Engineer: The target is a DUF600 family protein from Pseudoalteromonas.

Target sequence: MREENRQVPQQLGQYLYQQIKEPWSEARLVLDYHDDNMPRCSAFYYDTSTPKQAHVIPVSDEISVLFLSLFENATANQEENWQKAIFSVQRSGQFSLNFETTENED

Starting minibinder: SKELEAQEKFLFALQSFAETLLAAMKNADTLEQRKKGIEILKKNFEENREHFTEEEVEDVEDFFEEIKNKDKEEIFQAFRLLYRKLVRRRRQ

Co-folded model of the target and the binder:
């Protein structure tokens, strides 16, 4: 791993932060990595007044490639067949990256 | 240990390929600019060719043929498919 790749979470968080024009609590960037689909990213945030309602954040192709690279590097040595990744950032700057398998793995 | 080094070199080469794509397409708004970007990407691949299997090389060459007639958005989409395909093949 190159040291430059350690800054990708900061770049993703900064992108999400820059896209939101109102008070917010949490923003998420989601990678759909299912075998049936082209790998695709979507993003949204929750404002402070309607915490159950997600508001769409546009995702550029550049951000999609950055997130995919973060995902691939983070999971390269893992055996799980991850189908989804969620990068979450709080307004405080705290972030997390979580992976999921499909619920219907039959 | 040699297997880990090969995996690390593969991942490094693939990351370098991705970084080159991002840089090459950043200002590729015309057909001429996209063609120039693709040639830069091909050069990056050739410089790192030794880190890919022959099967992987074929996948990348197919990608280059596929994107000849695609716009920037379609090129990024094709690349994400290629990236996943290469990484998943190594895991199996």
């Amino acid at each position: 791993m190159r040291e430059e790749n350690r800054q990708v979470p900061q770049q993703l968080g900064q992108y999400l932060y820059q896209q939101i024009k109102e008070p917010w609590s949490e923003a998420r960037l989601v990678l759909d990595y299912h075998d049936d689909n082209m790998p695709r990213c979507s993003a949204f945030y929750y404002d402070t007044s309607t915490p159950k309602q997600a508001h769409v954040i546009p995702v550029s192709d550049e951000i999609s490639v950055l997130f995919l690279s973060l995902f691939e590097n983070a999971t390269a040595n893992q055996e799980e067949n991850w189908q989804k990744a969620i990068f979450s950032v709080q307004r405080s700057g705290q972030f997390s990256l979580n992976f999921e398998t499909t619920e219907n793995e039959d | 240990s040699k297997e880990l080094e090969a995996q690390e070199k593969f991942l490094f080469a693939l990351q370098s390929f991705a970084e080159t794509l991002l840089a090459a397409m950043k200002n590729a708004d015309t057909l001429e600019q996209r063609k120039k970007g693709i040639e830069i990407l091909k050069k990056n691949f050739e410089e790192n060719r030794e880190h890919f299997t022959e099967e992987e090389v074929e996948d990348v060459e197919d990608f280059f043929e596929e994107i000849k007639n695609k716009d920037k958005e379609e090129i990024f989409q094709a690349f994400r498919l290629l990236y996943r395909k290469l990484v998943r093949r190594r895991r199996q």

Analyst: All structures and binding effects here are computed estimates, untested by experiment.

Engineer: Tell me what R to V at binder position 84 does to predicted affinity.

Analyst: Lowers it sharply. From helix 4, the arginine hydrogen-bonds to the backbone of target Y33, H34 and N37 and rests against Y33 and P39. Valine yields no reliable binding arrangement, probably because it lacks the reach and the hydrogen-bond donors this loop needs.

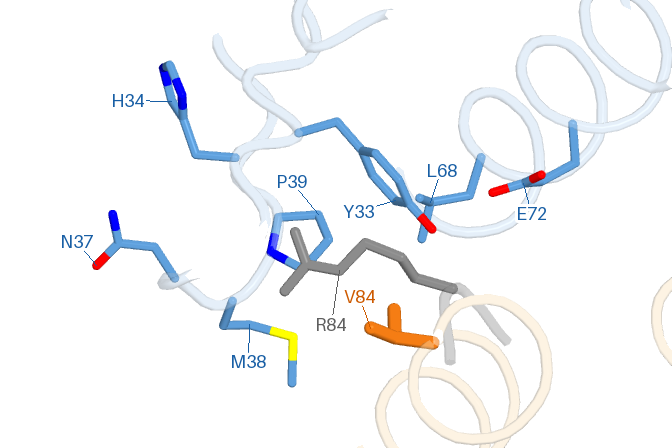
R to V at position 84, old side chain gray and new orange, with target residues including Y33, H34, N37 and P39 in blue. The close-ups each come from a single predicted structure, whose polar contacts are dashed; the text goes by what most predictions agree on, which may be fewer bonds.

Engineer: Is the variant with L to F at position 22 a stronger or weaker binder than the starting design?

Analyst: Much weaker, by prediction. This helix 1 leucine nestles against target E62, V65 and L66. With phenylalanine the binder's placement becomes uncertain, suggesting that the ring is too bulky.

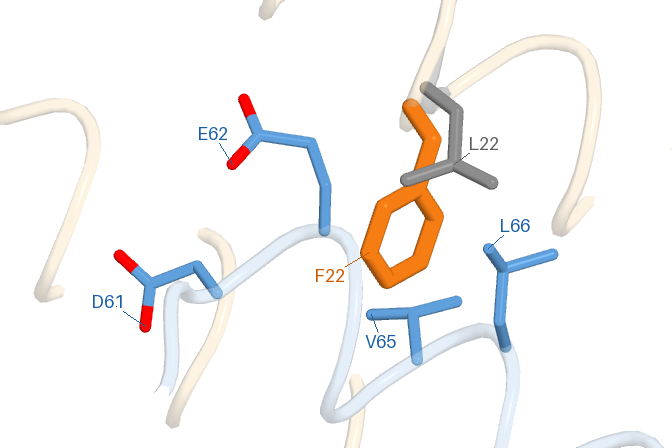
L to F at position 22, overlaid on the earlier design's pose, with target E62, V65 and L66.

Engineer: Could R to H at position 91 cost the binder some grip?

Analyst: Yes, the predicted grip loosens. At the end of helix 4, arginine hydrogen-bonds to the backbone of target T75, Q78 and E80. Histidine gives no dependable complex, perhaps because it is shorter and mostly neutral.

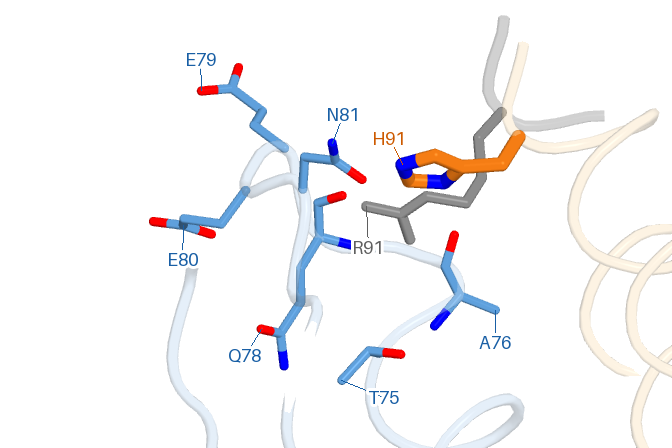
R to H at position 91, with target T75, Q78 and E80.

Engineer: What does R to K at position 91 do to affinity?

Analyst: Raises it in the prediction, making this the current lead. Lysine keeps the backbone bond to target T75, gives up those to Q78 and E80, and settles against A76. A flexible, positive side chain seems to suit the site, though the contacts don't explain why lysine beats arginine.

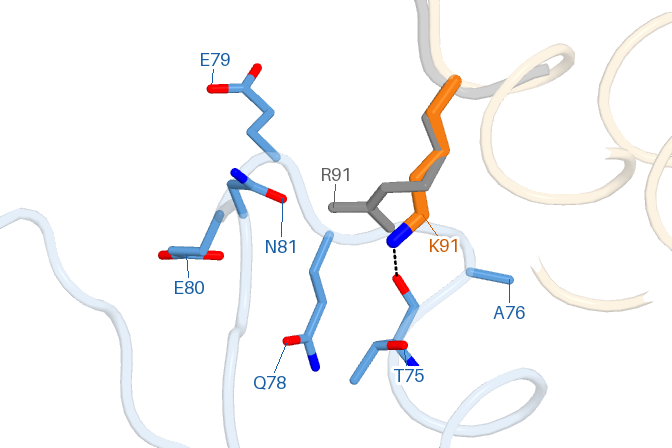
R to K at position 91, with target T75, A76, Q78 and E80.

Engineer: With Q to E at position 33, is the binder stronger or weaker than the current lead?

Analyst: Neither, it is predicted to be about on par, so the substitution is left out. Neither side chain at this helix 2 position makes lasting contact with the target.

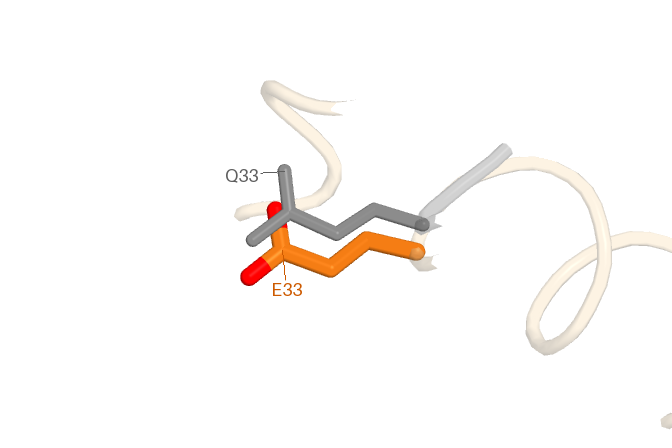
Q to E at position 33, with no target residue near enough to draw.

Engineer: Could R to V at position 80 loosen the binder's hold?

Analyst: Yes, the expected hold is far looser. This helix 4 arginine forms a salt bridge with target D61, hydrogen-bonds to the P39 backbone, and lies against P39, S64 and L68. Valine's side chain can supply neither polar interaction, which may be why no convincing complex emerges.

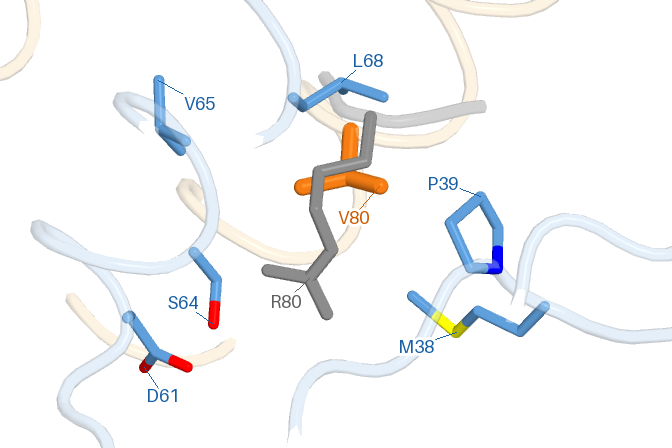
R to V at position 80, with target P39, D61, S64 and L68.

Engineer: Tell me how V to L at position 87 affects affinity.

Analyst: Predicted affinity falls steeply. The valine, on helix 4, sits against target E72, while leucine leaves the docking unresolved. Both are hydrophobic, so size or shape is the likely problem.

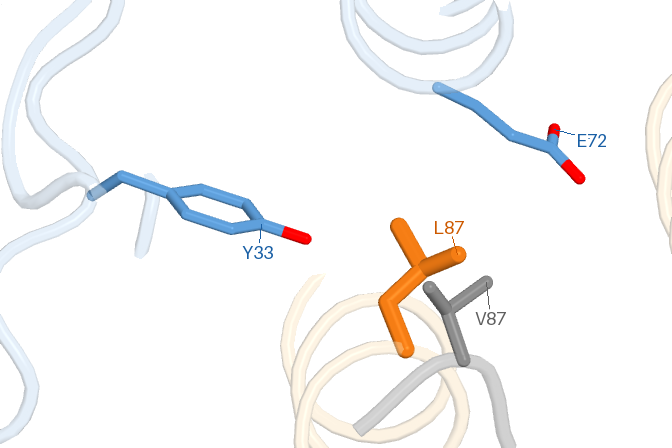
V to L at position 87, with target Y33 and E72.

Engineer: Does L to E at position 11 make a stronger or weaker binder?

Analyst: Weaker, as modeled. This helix 1 leucine touches target A76. Glutamate keeps that contact and adds a salt bridge to target R2, but lies near the negative E72. Elsewhere, binder L81 gains contact with target P39, binder R88 bonds to the target W82 backbone, and binder Y83 loses target S69. Charge repulsion may outweigh the gains.

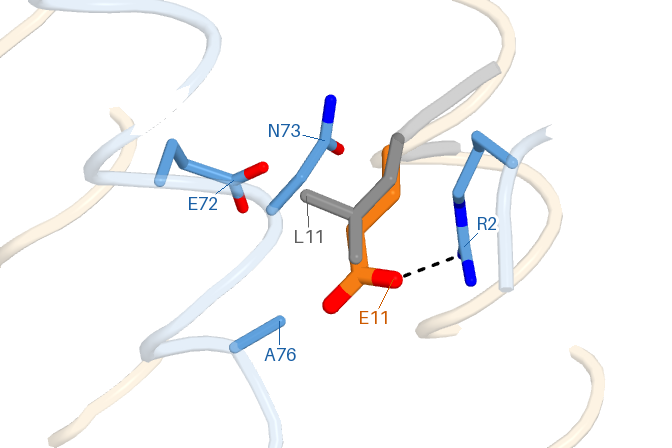
L to E at position 11, with target R2, E72 and A76.

Engineer: Could F to A at position 76 cost some grip?

Analyst: Yes, a great deal of the predicted grip. The helix 4 phenylalanine covers target D61 and V65. With alanine the binder has no trustworthy placement, presumably because a methyl group cannot fill the ring's space.

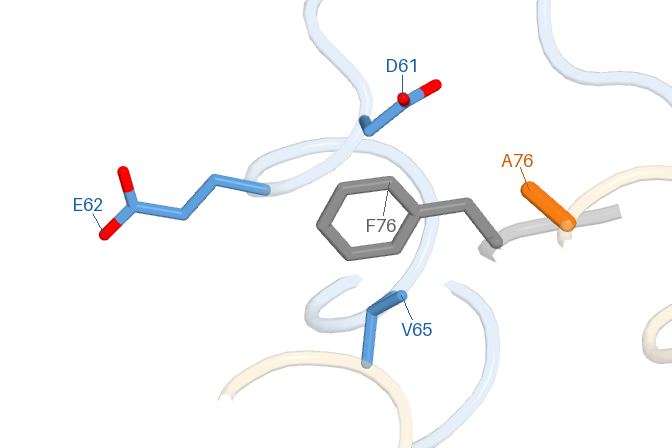
F to A at position 76, with target D61, E62 and V65.

Engineer: What does F to I at position 79 do to affinity?

Analyst: Lowers it greatly, by prediction. This helix 4 ring also leans on target V65, and the isoleucine variant finds no clear fit. Being hydrophobic is apparently not enough here.

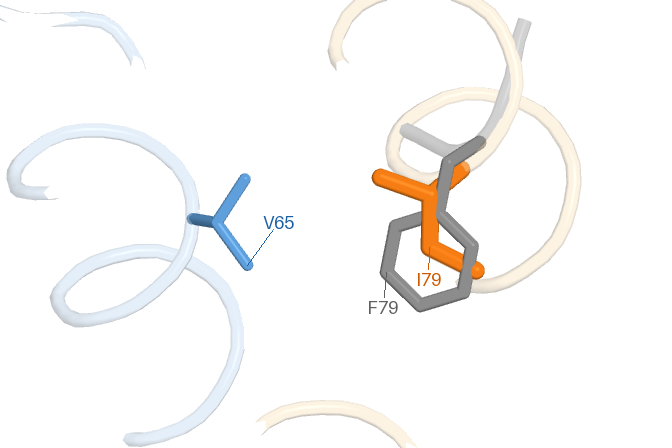
F to I at position 79, with target V65.

Engineer: Is the variant with R to A at position 88 stronger or weaker than the current lead?

Analyst: Far weaker in the prediction. The helix 4 arginine rests on target Y33, bonds to its backbone and forms a salt bridge with D35. Alanine leaves the complex in doubt, plausibly through losing both length and charge.

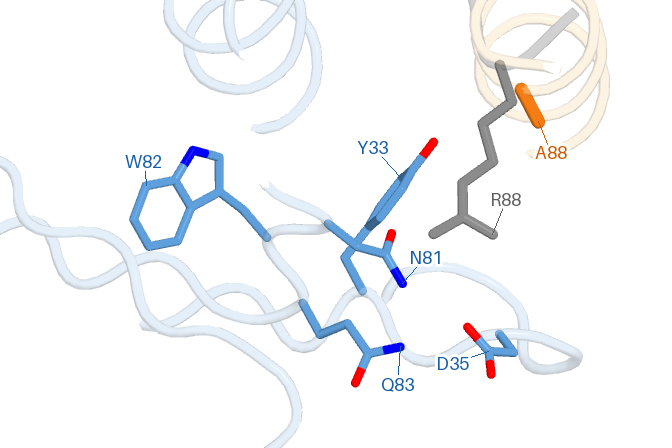
R to A at position 88, with target Y33 and D35.

Engineer: Could K to Y at position 91 weaken the hold?

Analyst: Yes, the modeled hold weakens severely. Lysine bonds to the target T75 backbone and touches A76, whereas tyrosine gives no credible arrangement. As with histidine, a ring seems a poor substitute for a flexible, positive chain.

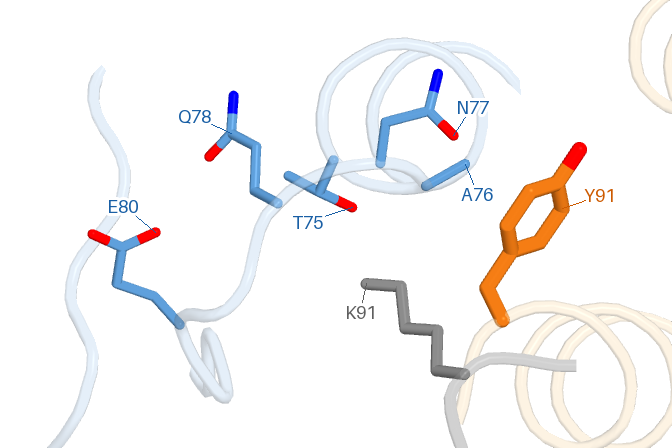
K to Y at position 91, with target T75 and A76.

Engineer: Tell me what F to S at position 12 does to affinity.

Analyst: Raises the predicted affinity, so serine joins binder K91 in the current lead. This helix 1 phenylalanine touches target R2 in the starting design, but by this round it has no stable target contact, and neither does serine. The contacts don't explain the gain.

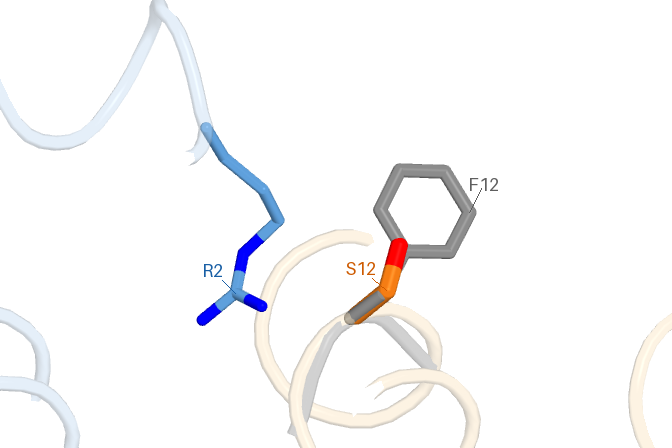
F to S at position 12, with target R2.

Engineer: Is the binder stronger or weaker with Q to K at position 15?

Analyst: Weaker, as computed. From helix 1, glutamine lies against target E4 and hydrogen-bonds to N73, while lysine only grazes target S69 and N73. An amide can both donate and accept hydrogen bonds, which may suit this polar patch better.

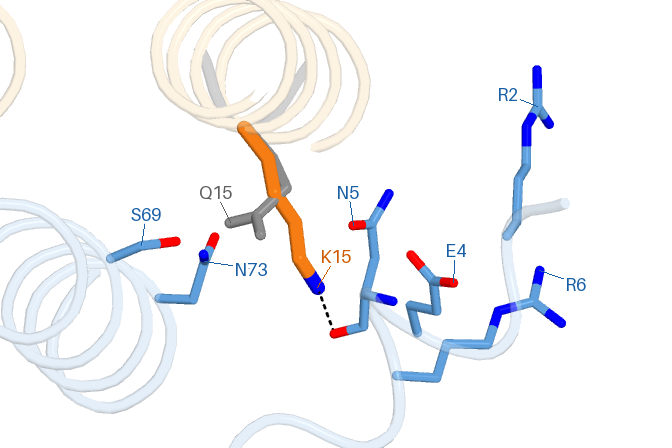
Q to K at position 15, with target E4, S69 and N73.

Engineer: Could E to H at position 73 cost the binder some grip?

Analyst: No, the predicted grip tightens, and the substitution enters the current lead. On helix 4, glutamate only brushes target D61, whereas histidine rests against it and forms a hydrogen bond. The gain probably comes from offering that aspartate a donor in place of another negative charge.

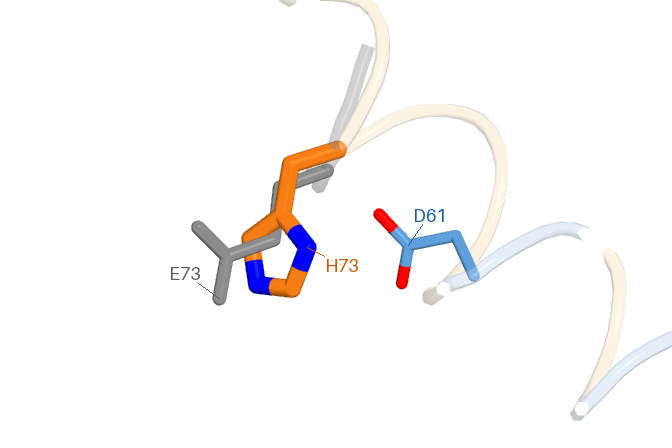
E to H at position 73, with target D61.

Engineer: What does R to Y at position 88 do to affinity?

Analyst: Cuts it heavily in the prediction. Arginine's contact with target Y33 and salt bridge with D35 give way to a glancing touch on N81. Binder Y83 gains a hydrogen bond to target N73, but binder R80 loses its bond to the target backbone at P39, and binder R84 those at H34 and N37. Taken with alanine, this suggests that the arginine helps seat its neighbors in a way bulk alone cannot.

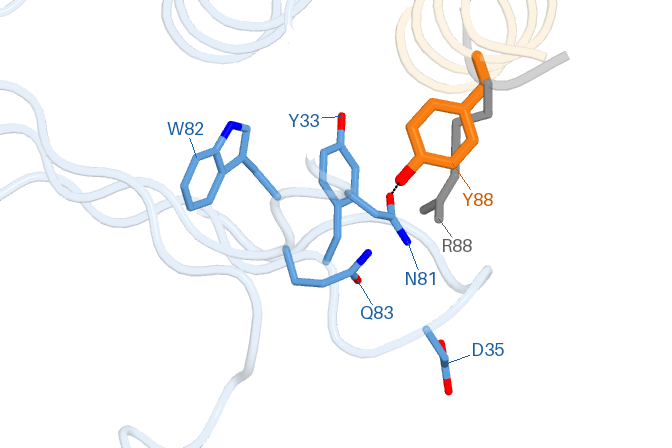
R to Y at position 88, with target Y33, D35 and N81.

Engineer: Does K to E at position 91 give a stronger or weaker binder than the current lead?

Analyst: Much weaker, by prediction. Glutamate still touches target A76, but loses the T75 backbone bond and brings negative charge near E72. Binder R84 pairs with target E72 and lets go of the H34 and N37 backbone. Binder R80 loses its salt bridge to target D61, though binder Y83 gains a bond to target N73. Reversing the charge appears to disturb much of helix 4's interface.

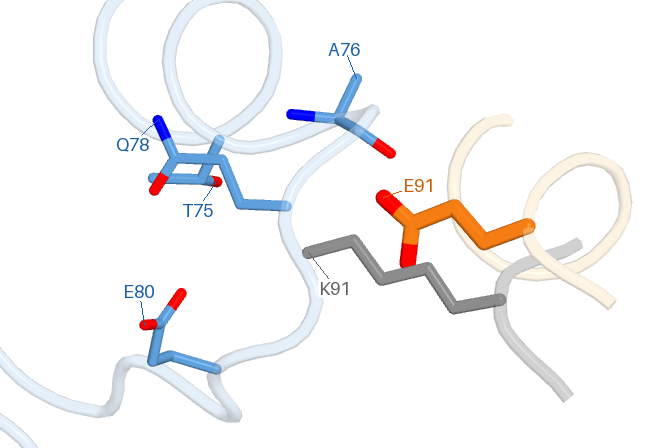
K to E at position 91, with target T75 and A76.

Engineer: Which design comes out best overall?

Analyst: The one combining R to K at position 91, F to S at position 12 and E to H at position 73. It is predicted to bind far better than the start, with a confidently modeled interface.

Its sequence: SKELEAQEKFLSALQSFAETLLAAMKNADTLEQRKKGIEILKKNFEENREHFTEEEVEDVEDFFEEIKNKDKHEIFQAFRLLYRKLVRRRKQ

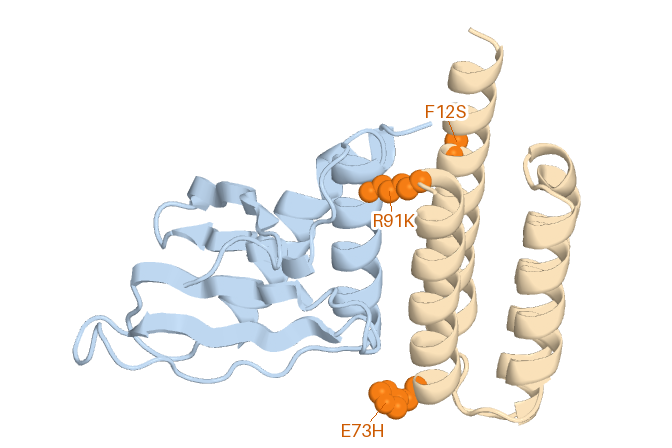
The whole final complex, target pale blue and binder pale orange, with side chains that differ from the start as orange spheres.

Engineer: What does this target want from a binder?

Analyst: The predictions favor an interface carried mainly by helix 4, with long, positive side chains reaching the target's acids and loop backbone. Binder R80 engages target D61 and P39, binder R84 the target loop around Y33, binder R88 target D35, and binder K91 target T75. Histidine at position 73 offers target D61 another partner.

They also favor closely fitted hydrophobic groups: binder L22, F76 and F79 around target V65, binder V87 against target E72, and binder L11 against target A76. Glutamine is preferred at position 15, where it bonds to target N5 in the final design, and serine at 12, for reasons the contacts leave open.

They argue against trading the interface arginines for short or neutral residues, enlarging positions 22 or 87, removing the rings at 76 or 79, putting a ring at 91, and placing negative charge near target E72 from positions 11 or 91.